# Fitting a Minibinder to the Loops of an Oxidoreductase

The site on this oxidoreductase posed a problem of mixed chemistry. Built mostly from loops, it set aromatic rings and prolines among charged groups. A binder had to cover the nonpolar patches without stranding a charge away from water or a partner.

Target sequence: MLVQLLACGLATLAGASPPLTARGIITPRNLTLSWEMLPTGSQQQFRGLSAVSDRVAWVSGTGATVLRTVDGGASWESVGPPGLTGDADADAELQFRDVQAFSADRAVILSIGPGAESRVYVTADGGKSWRRTFTNDEPTAFYNCMDFEDNDNDGDGDDDDNSGARGFAVSDPVDGKFRLIETGDGGRSWTVVDPSGMAPALEGEFGFAASGTCISTAAGRWYLATGGVDPGRVLRSADGRRGWEASGSGVGGGGSAGVFSVRFRDAVHGIATGGDFNAANGSARTAAWSEDGGETWTASEMFPGGYRSGVAWAPGLCGGVAVAVGPSGSDVTLDGGRTWRTFDTGSFDSVECLAGRVCWASGSRGRVAKLRLG

Starting binder, 67 residues: MLTKKERKKAFINEFVRIMFKLYLGNGKITKKKVRKVIRLLFPHFGLTPDDFTEEELEEMENFKFRI

Folding the sequences together gives this model.
Amino acid sequence: MLVQLLACGLATLAGASPPLTARGIITPRNLTLSWEMLPTGSQQQFRGLSAVSDRVAWVSGTGATVLRTVDGGASWESVGPPGLTGDADADAELQFRDVQAFSADRAVILSIGPGAESRVYVTADGGKSWRRTFTNDEPTAFYNCMDFEDNDNDGDGDDDDNSGARGFAVSDPVDGKFRLIETGDGGRSWTVVDPSGMAPALEGEFGFAASGTCISTAAGRWYLATGGVDPGRVLRSADGRRGWEASGSGVGGGGSAGVFSVRFRDAVHGIATGGDFNAANGSARTAAWSEDGGETWTASEMFPGGYRSGVAWAPGLCGGVAVAVGPSGSDVTLDGGRTWRTFDTGSFDSVECLAGRVCWASGSRGRVAKLRLG
Amino acid sequence: MLTKKERKKAFINEFVRIMFKLYLGNGKITKKKVRKVIRLLFPHFGLTPDDFTEEELEEMENFKFRI
């Protein structure tokens, strides 16, 4: 794949509207993308991923395991909470399928599962201690994903406090509606959102706890990715509390299929990825894009090489660069999700890209990797 | 109001959905975990083990995920 970099404003000044791919920012030196594998020493599956910087990242997953690096992945420290319930067998079966790290010291983790296995824990000391700030008491709730509004990221001590971070975690439907809990204090306390503002779920519809990105926020708006029925849907709300509206996504759905990840880079441009978990190499109907803030969705013209559980925009680049990952490989788009090209066949579940053109990915068998987009 | 037959169908559907979501590529589901899920679901659907045949209970306890 050959991409010529164009300055964002130059094509516009010439009065031309070139294809979005001609405006890509990938340098000629990196014509072939590849993951740099970063050994963790773990065999756990890390569906939770939060990249703070080039040097600081957190992964979380099976076996109640949380790892943190502060040296760019050269070494990893086990920082998961000890003694969660006093029942070591039960704690060993918890899966932290989402993590939001605000710094090397502050993070929020979500365990998934039915009933009281859905929990939220917070640390403010780099995982030396953890406090459980939410325990689900609704028997049919099963929390899948969480996301937080952007923290203050000016690079000083403010990010470590982040005490006002607003966020949501989403459960599968309860009484026919996706259930949300909200925090206004960075995950230290949570309240159940009034379901009157939520759109009805379809019969059999649910969300996927696969990469922690089945809920996401951009430009003040909130999005939910759904499946379990065909087609997969995307729900959106201007404030996360009320006025939730659903749209068909162009991503295929079914009992093990739907939208697994939804991400917007701004108020209008979004990508949804997914497919059928039980058909990891099935590429049909695995991605869609939006240019109207998620009101309507268009299926990709060329799909990723298979089911993709996670997608991330490459922030700080002009135009339409995003990376998608899944158990059967990784793909890049240069045109905002309209066409995809496979560049790796290794297994990952989750991906996150930073403004410094660094992407992190994590997945099964302790796999964590990094790549640089130019 | 749901009939007992309808509640059993909903119970089994919910059980299968939860097993799928727990399994989602992470390996084995232990019988201990399966029993915990079944125990959680009984009161929610207003059911007890007596509402199921021995064959139905055995199929749930021996749940295997084909991936």

All structures and outcomes here were computed, and none was measured experimentally. Each candidate was made from, and compared with, the best design up to that point, called the parent sequence.

## 1. Positions 25 and 65

Tryptophan in place of the binder's Gly25, with tyrosine in place of Phe65, was likely detrimental to binding. Gly25, in the first helix, had only grazed the target, whereas tryptophan lay against target Arg47, Arg97 and Phe208 through Ala210. The binder shifted, however, and its Arg17 stopped packing against target Asp172 and Phe206. The loop residue at 65 contributed little before or after. The bulky ring may have displaced existing contacts, though it was not tested alone.

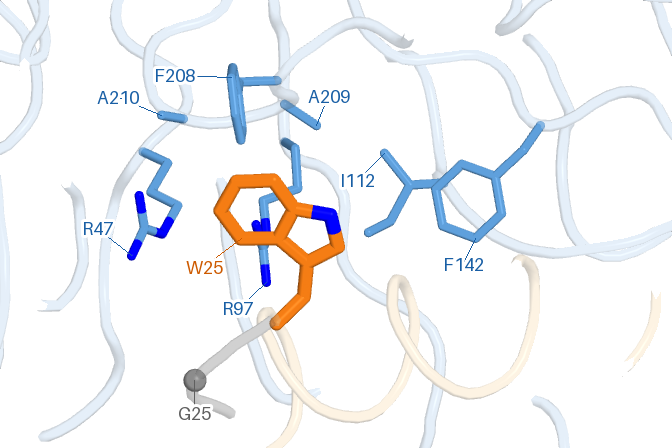
Tryptophan in place of Gly25 near target Arg47, Arg97 and Phe208, overlaid in the new pose, with the old side chain gray, the new orange and target residues blue. The close-ups each come from a single predicted structure, whose polar contacts are dashed; the text goes by what most predictions agree on, which may be fewer bonds.

## 2. Position 22

With alanine in place of the binder's Leu22, the complex was predicted to be less stable. Alanine retained the backbone hydrogen bonds to target Gln95 and Arg97 and still touched Phe142, but binder Leu24 and Thr30 lost hydrogen bonds. The larger side chain may have steadied the surrounding interface.

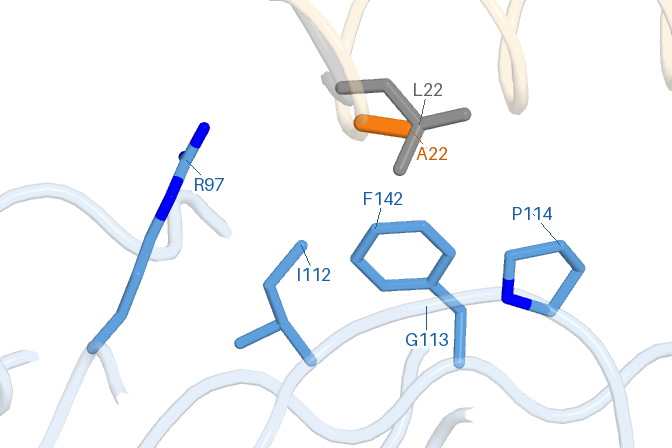
Alanine in place of Leu22, near target Arg97, Pro114 and Phe142.

## 3. Positions 18 and 40

Given valine in place of Ile18 and phenylalanine in place of Leu40, the binder was expected to bind more weakly. Both residues kept their contact with target Pro114, valine adding Phe142 and phenylalanine adding Gly115. Yet binder His44, a turn beyond position 40 in the second helix, came away from target Thr140, perhaps pushed by the ring.

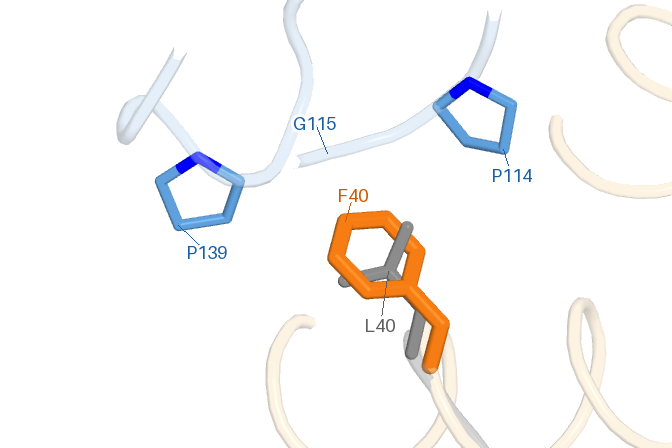
Phenylalanine in place of Leu40, near target Pro114, Gly115 and Pro139.

## 4. Positions 18 and 65

Valine in place of the binder's Ile18, with alanine in place of Phe65, was likely neutral for binding. Valine again reached target Pro114 and Phe142, and position 65 gave up only a glancing contact with target Asn278. This tolerance suggested that Phe40 had been the previous candidate's liability.

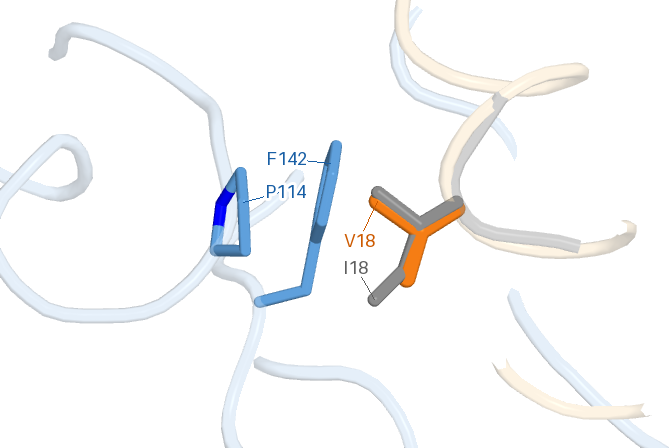
Valine in place of Ile18, near target Pro114 and Phe142.

## 5. Position 25

Once the binder acquired glutamate in place of Gly25, the modelled complex was more stable. Where glycine had offered almost nothing, glutamate formed a salt bridge with target Arg97, accepted a hydrogen bond from the Ala209 backbone and nestled against Ile112 and Phe142. Pairing the carboxylate this way plausibly outweighed the loss of binder Arg17's salt bridge to target Asp172 as the binder repositioned. This candidate became the parent sequence.

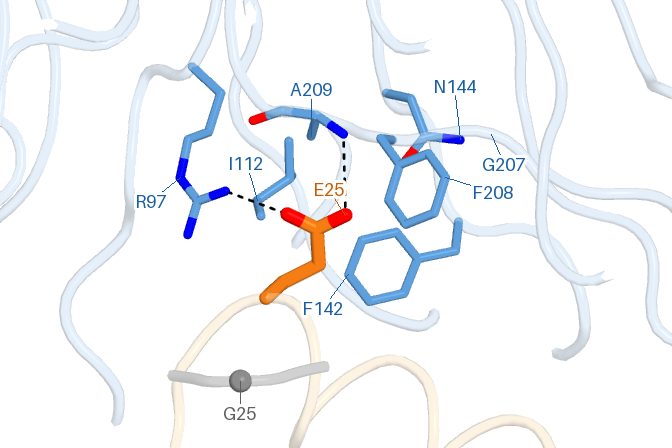
Glutamate in place of Gly25, overlaid in the new pose, near target Arg97, Ile112, Phe142 and Ala209.

## 6. Positions 36 and 41

Following arginine in place of Lys36 and methionine in place of Leu41, the binder was predicted to bind far more weakly. It could no longer be placed reliably. Lys36 had paired with target Glu117, while Leu41 had only brushed target Pro139 and Thr140. Both substitutions were conservative, and the contacts did not explain so large a loss.

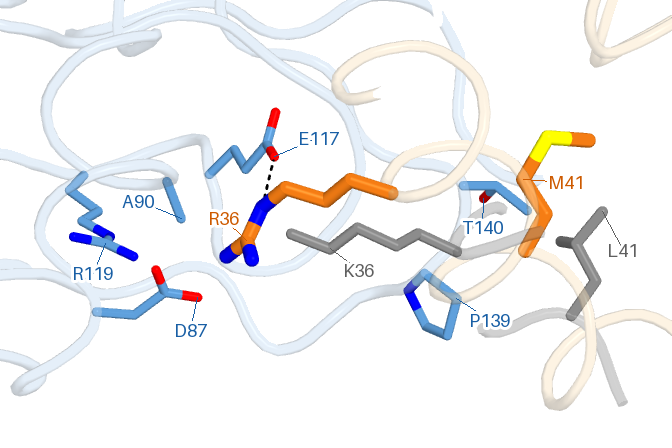
Arginine in place of Lys36 and methionine in place of Leu41, near target Glu117, Pro139 and Thr140.

## 7. Positions 24 and 33

Alanine in place of the binder's Leu24, with glycine in place of Lys33, was likely very detrimental to binding. Leucine had rested on target Phe206, Ser256 and Phe277, and lysine had paired with target Glu117. Neither short replacement kept those contacts, and the binder moved. Glycine can also destabilize a helix, so the cost could not be assigned to either substitution.

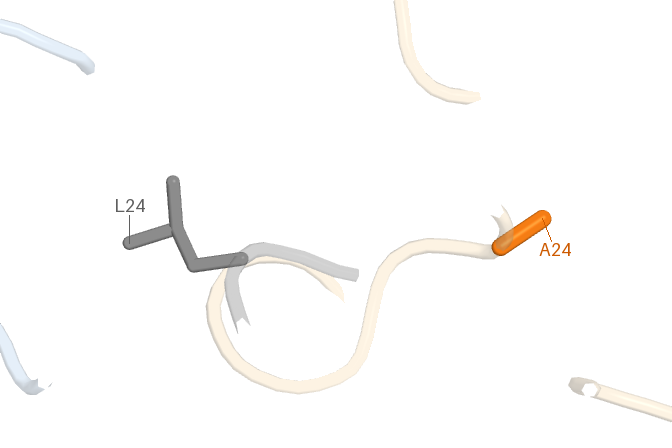
Alanine in place of Leu24, overlaid in the new pose, with no target residue near enough to draw.

## 8. Position 17

With aspartate in place of the binder's Arg17, the computed complex was much less stable. No dependable binding arrangement emerged, although arginine had made no persistent contact in the parent sequence. Since it had once paired with target Asp172, repulsion between the acids was a possible cause.

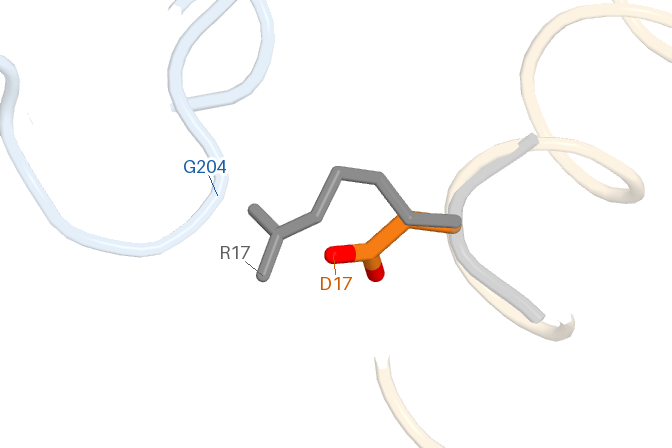
Aspartate in place of Arg17, near target Gly204.

## 9. Position 25

Given arginine in place of Glu25, the binder was expected to bind far more weakly. Its position on the target became uncertain. The substitution removed the partner of target Arg97 and offered a like charge instead, which probably disfavored the parent's arrangement.

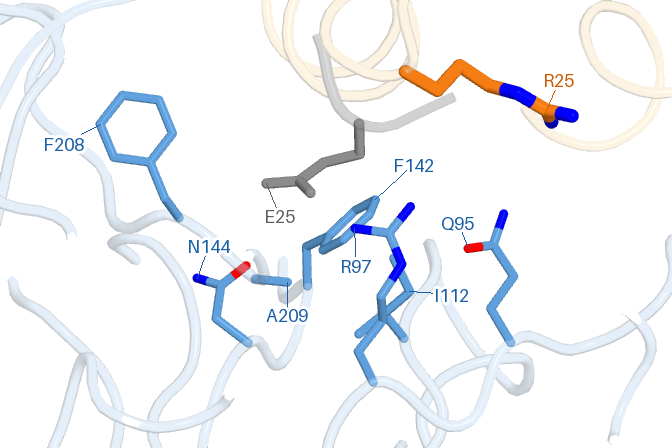
Arginine in place of Glu25, superimposed on the parent's pose, near target Arg97, Phe142 and Ala209.

## 10. Position 20

Leucine in place of the binder's Phe20 was likely highly detrimental to binding. Leucine kept target Phe206 but traded Gly255 for Phe277. As the binder shifted, its Leu24 left target Phe206 and Ser256, and its Glu25 lost a backbone hydrogen bond to target Arg97. The ring may have helped seat this particular arrangement of neighbors.

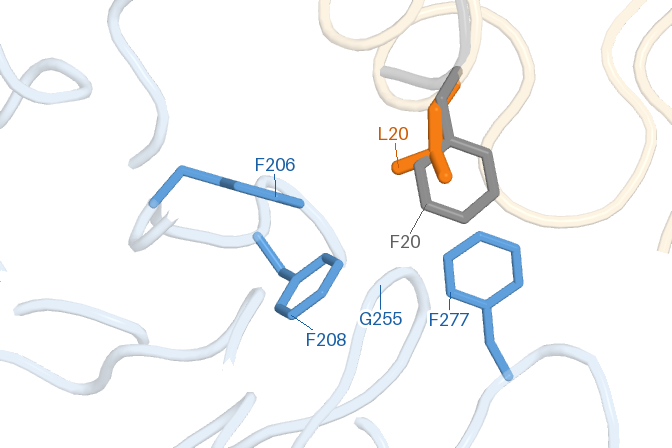
Leucine in place of Phe20, overlaid in the new pose, near target Phe206, Gly255 and Phe277.

## 11. Positions 20 and 24

With leucine in place of the binder's Phe20 and glutamine in place of Leu24, the complex was predicted to be about as stable as before. In a shifted arrangement, leucine covered target Ser256 and Phe277, formerly Leu24's patch, while glutamine met target Thr62. Binder Glu25 lost its salt bridge, but binder Lys21 gained contacts with target Arg97 and Phe206. The cost of Leu20 evidently depended on its neighbor. The parent sequence was retained.

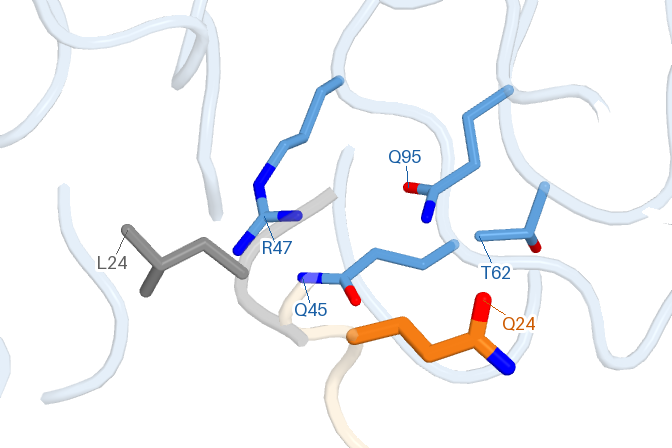
Glutamine in place of Leu24, overlaid in the new pose, near target Arg47, Thr62 and Gln95.

## 12. Positions 14 and 25

Following methionine in place of Glu14 and arginine in place of Glu25, the binder was modelled to bind about as strongly as before. Methionine touched target Thr140 as glutamate had. The binder moved, with Arg25 lying against target Phe277 instead of Arg97, and Arg17 regaining its salt bridge to target Asp172. Arginine thus seemed tolerable when it could settle elsewhere, though how methionine enabled this was unclear. The parent sequence stood.

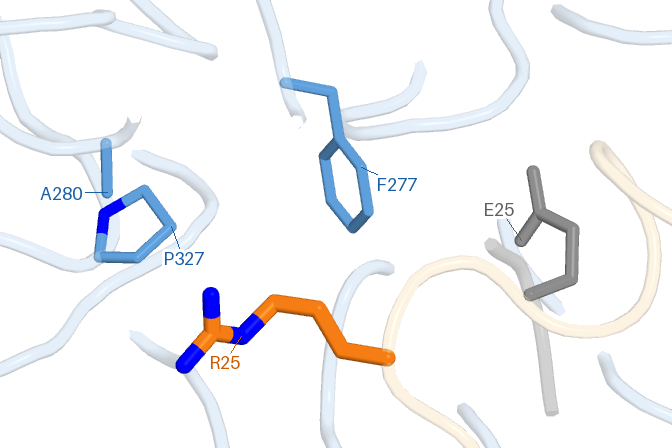
Arginine in place of Glu25, overlaid in the new pose, near target Phe277, Ala280 and Pro327.

## 13. Positions 22 and 44

Isoleucine in place of the binder's Leu22, with lysine in place of His44, was likely beneficial for binding. Isoleucine kept target Pro114 but released Phe142. Lysine preserved histidine's packing on target Pro139 and Thr140, hydrogen-bonded to Thr140 and formed salt bridges with Glu138 and Asp175. A long, positive side chain suited this acidic corner, although neither substitution was tested alone. Both passed into the new parent sequence.

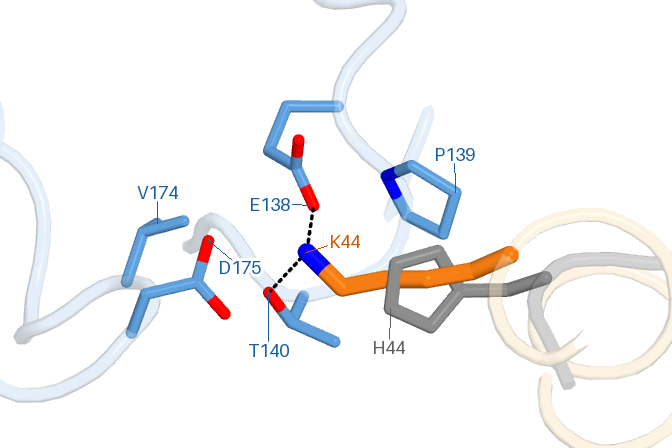
Lysine in place of His44, near target Glu138, Thr140 and Asp175.

## 14. Positions 21 and 36

Once the binder acquired leucine in place of Lys21 and tyrosine in place of Lys36, the complex was expected to be far less stable. No convincing placement remained. Lys21 had engaged target Asp172, Asn144 and the Gly207 backbone, while Lys36 had paired with target Asp89 and Glu117. Neither replacement could form a salt bridge.

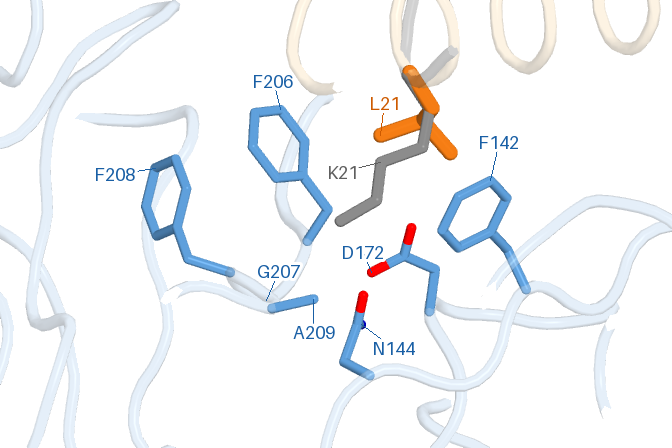
Leucine in place of Lys21, superimposed on the parent's pose, near target Asn144, Asp172 and Gly207.

## 15. Positions 14 and 18

Given aspartate in place of Glu14 and phenylalanine in place of Ile18, the binder was predicted to bind more weakly. The shorter acid scarcely reached target Thr140. Phenylalanine spread from Thr140 onto target Pro114, Pro139 and Phe142, but binder Ile22 lost Pro114. Either shortened reach or crowding could have been responsible.

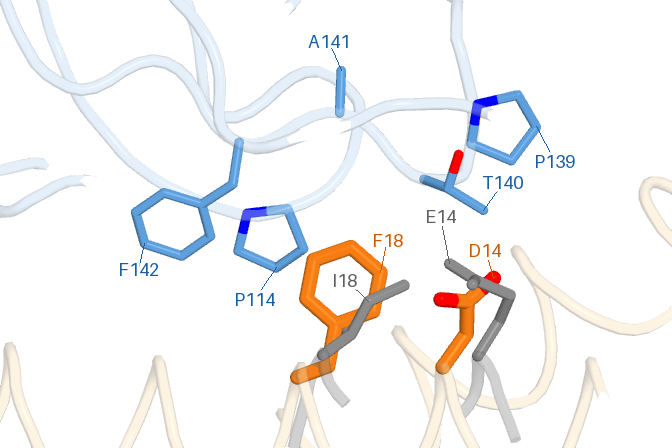
Aspartate in place of Glu14 and phenylalanine in place of Ile18, near target Pro114, Thr140 and Phe142.

## 16. Position 21

Leucine in place of the binder's Lys21, on its own, was likely severely detrimental to binding. Again the binder found no reliable position, so this substitution sufficed without Tyr36. Leucine might have mimicked lysine's packing against target Phe142, but it had no amino group for Asp172, Asn144 or Gly207.

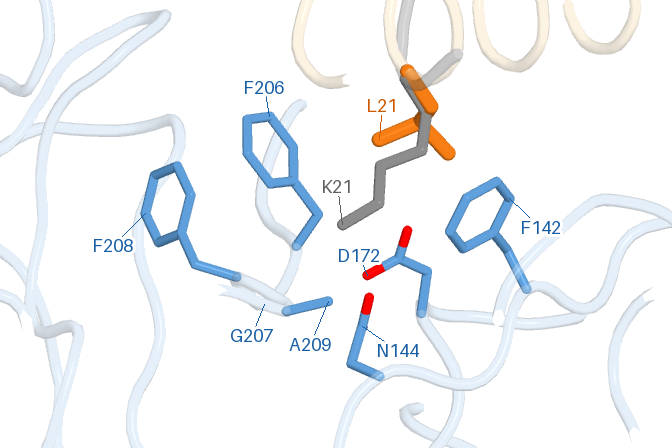
Leucine in place of Lys21, superimposed on the parent's pose, near target Phe142, Asn144, Asp172 and Gly207.

## What the target wanted

The best design was candidate 13, carrying Ile22, Glu25 and Lys44. Its interface was modelled with confidence, and its predicted binding far exceeded that of the starting binder.

Final sequence: MLTKKERKKAFINEFVRIMFKIYLENGKITKKKVRKVIRLLFPKFGLTPDDFTEEELEEMENFKFRI

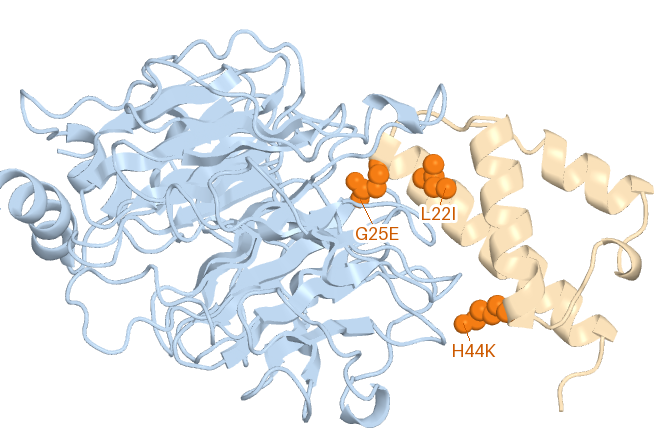
The final complex, with the target pale blue, the binder pale orange and side chains differing from the start as orange spheres.

The predictions favored matched charges in the binder's first helix: lysine at 21 for target Asp172 and Asn144, and glutamate at 25 for target Arg97. Beside them, binder Phe20 and Leu24 covered the aromatic patch around target Phe206, although Leu20 with Gln24 was a comparable alternative. Medium-sized aliphatic residues suited binder positions 18, 22 and 40, around target Pro114 and Thr140. In the second helix, the favored design had lysines at 33 and 36 facing target Glu117, and at 44 facing Glu138 and Asp175.

The predictions disfavored leucine at binder position 21, aspartate at 17, alanine at 22, and either Leu20 or Arg25 introduced alone. Candidates with large rings at 18, 25 or 40 also fared worse, though each carried a second substitution. Overall, the models favored side chains that supplied a complementary charge while preserving the nonpolar packing around them.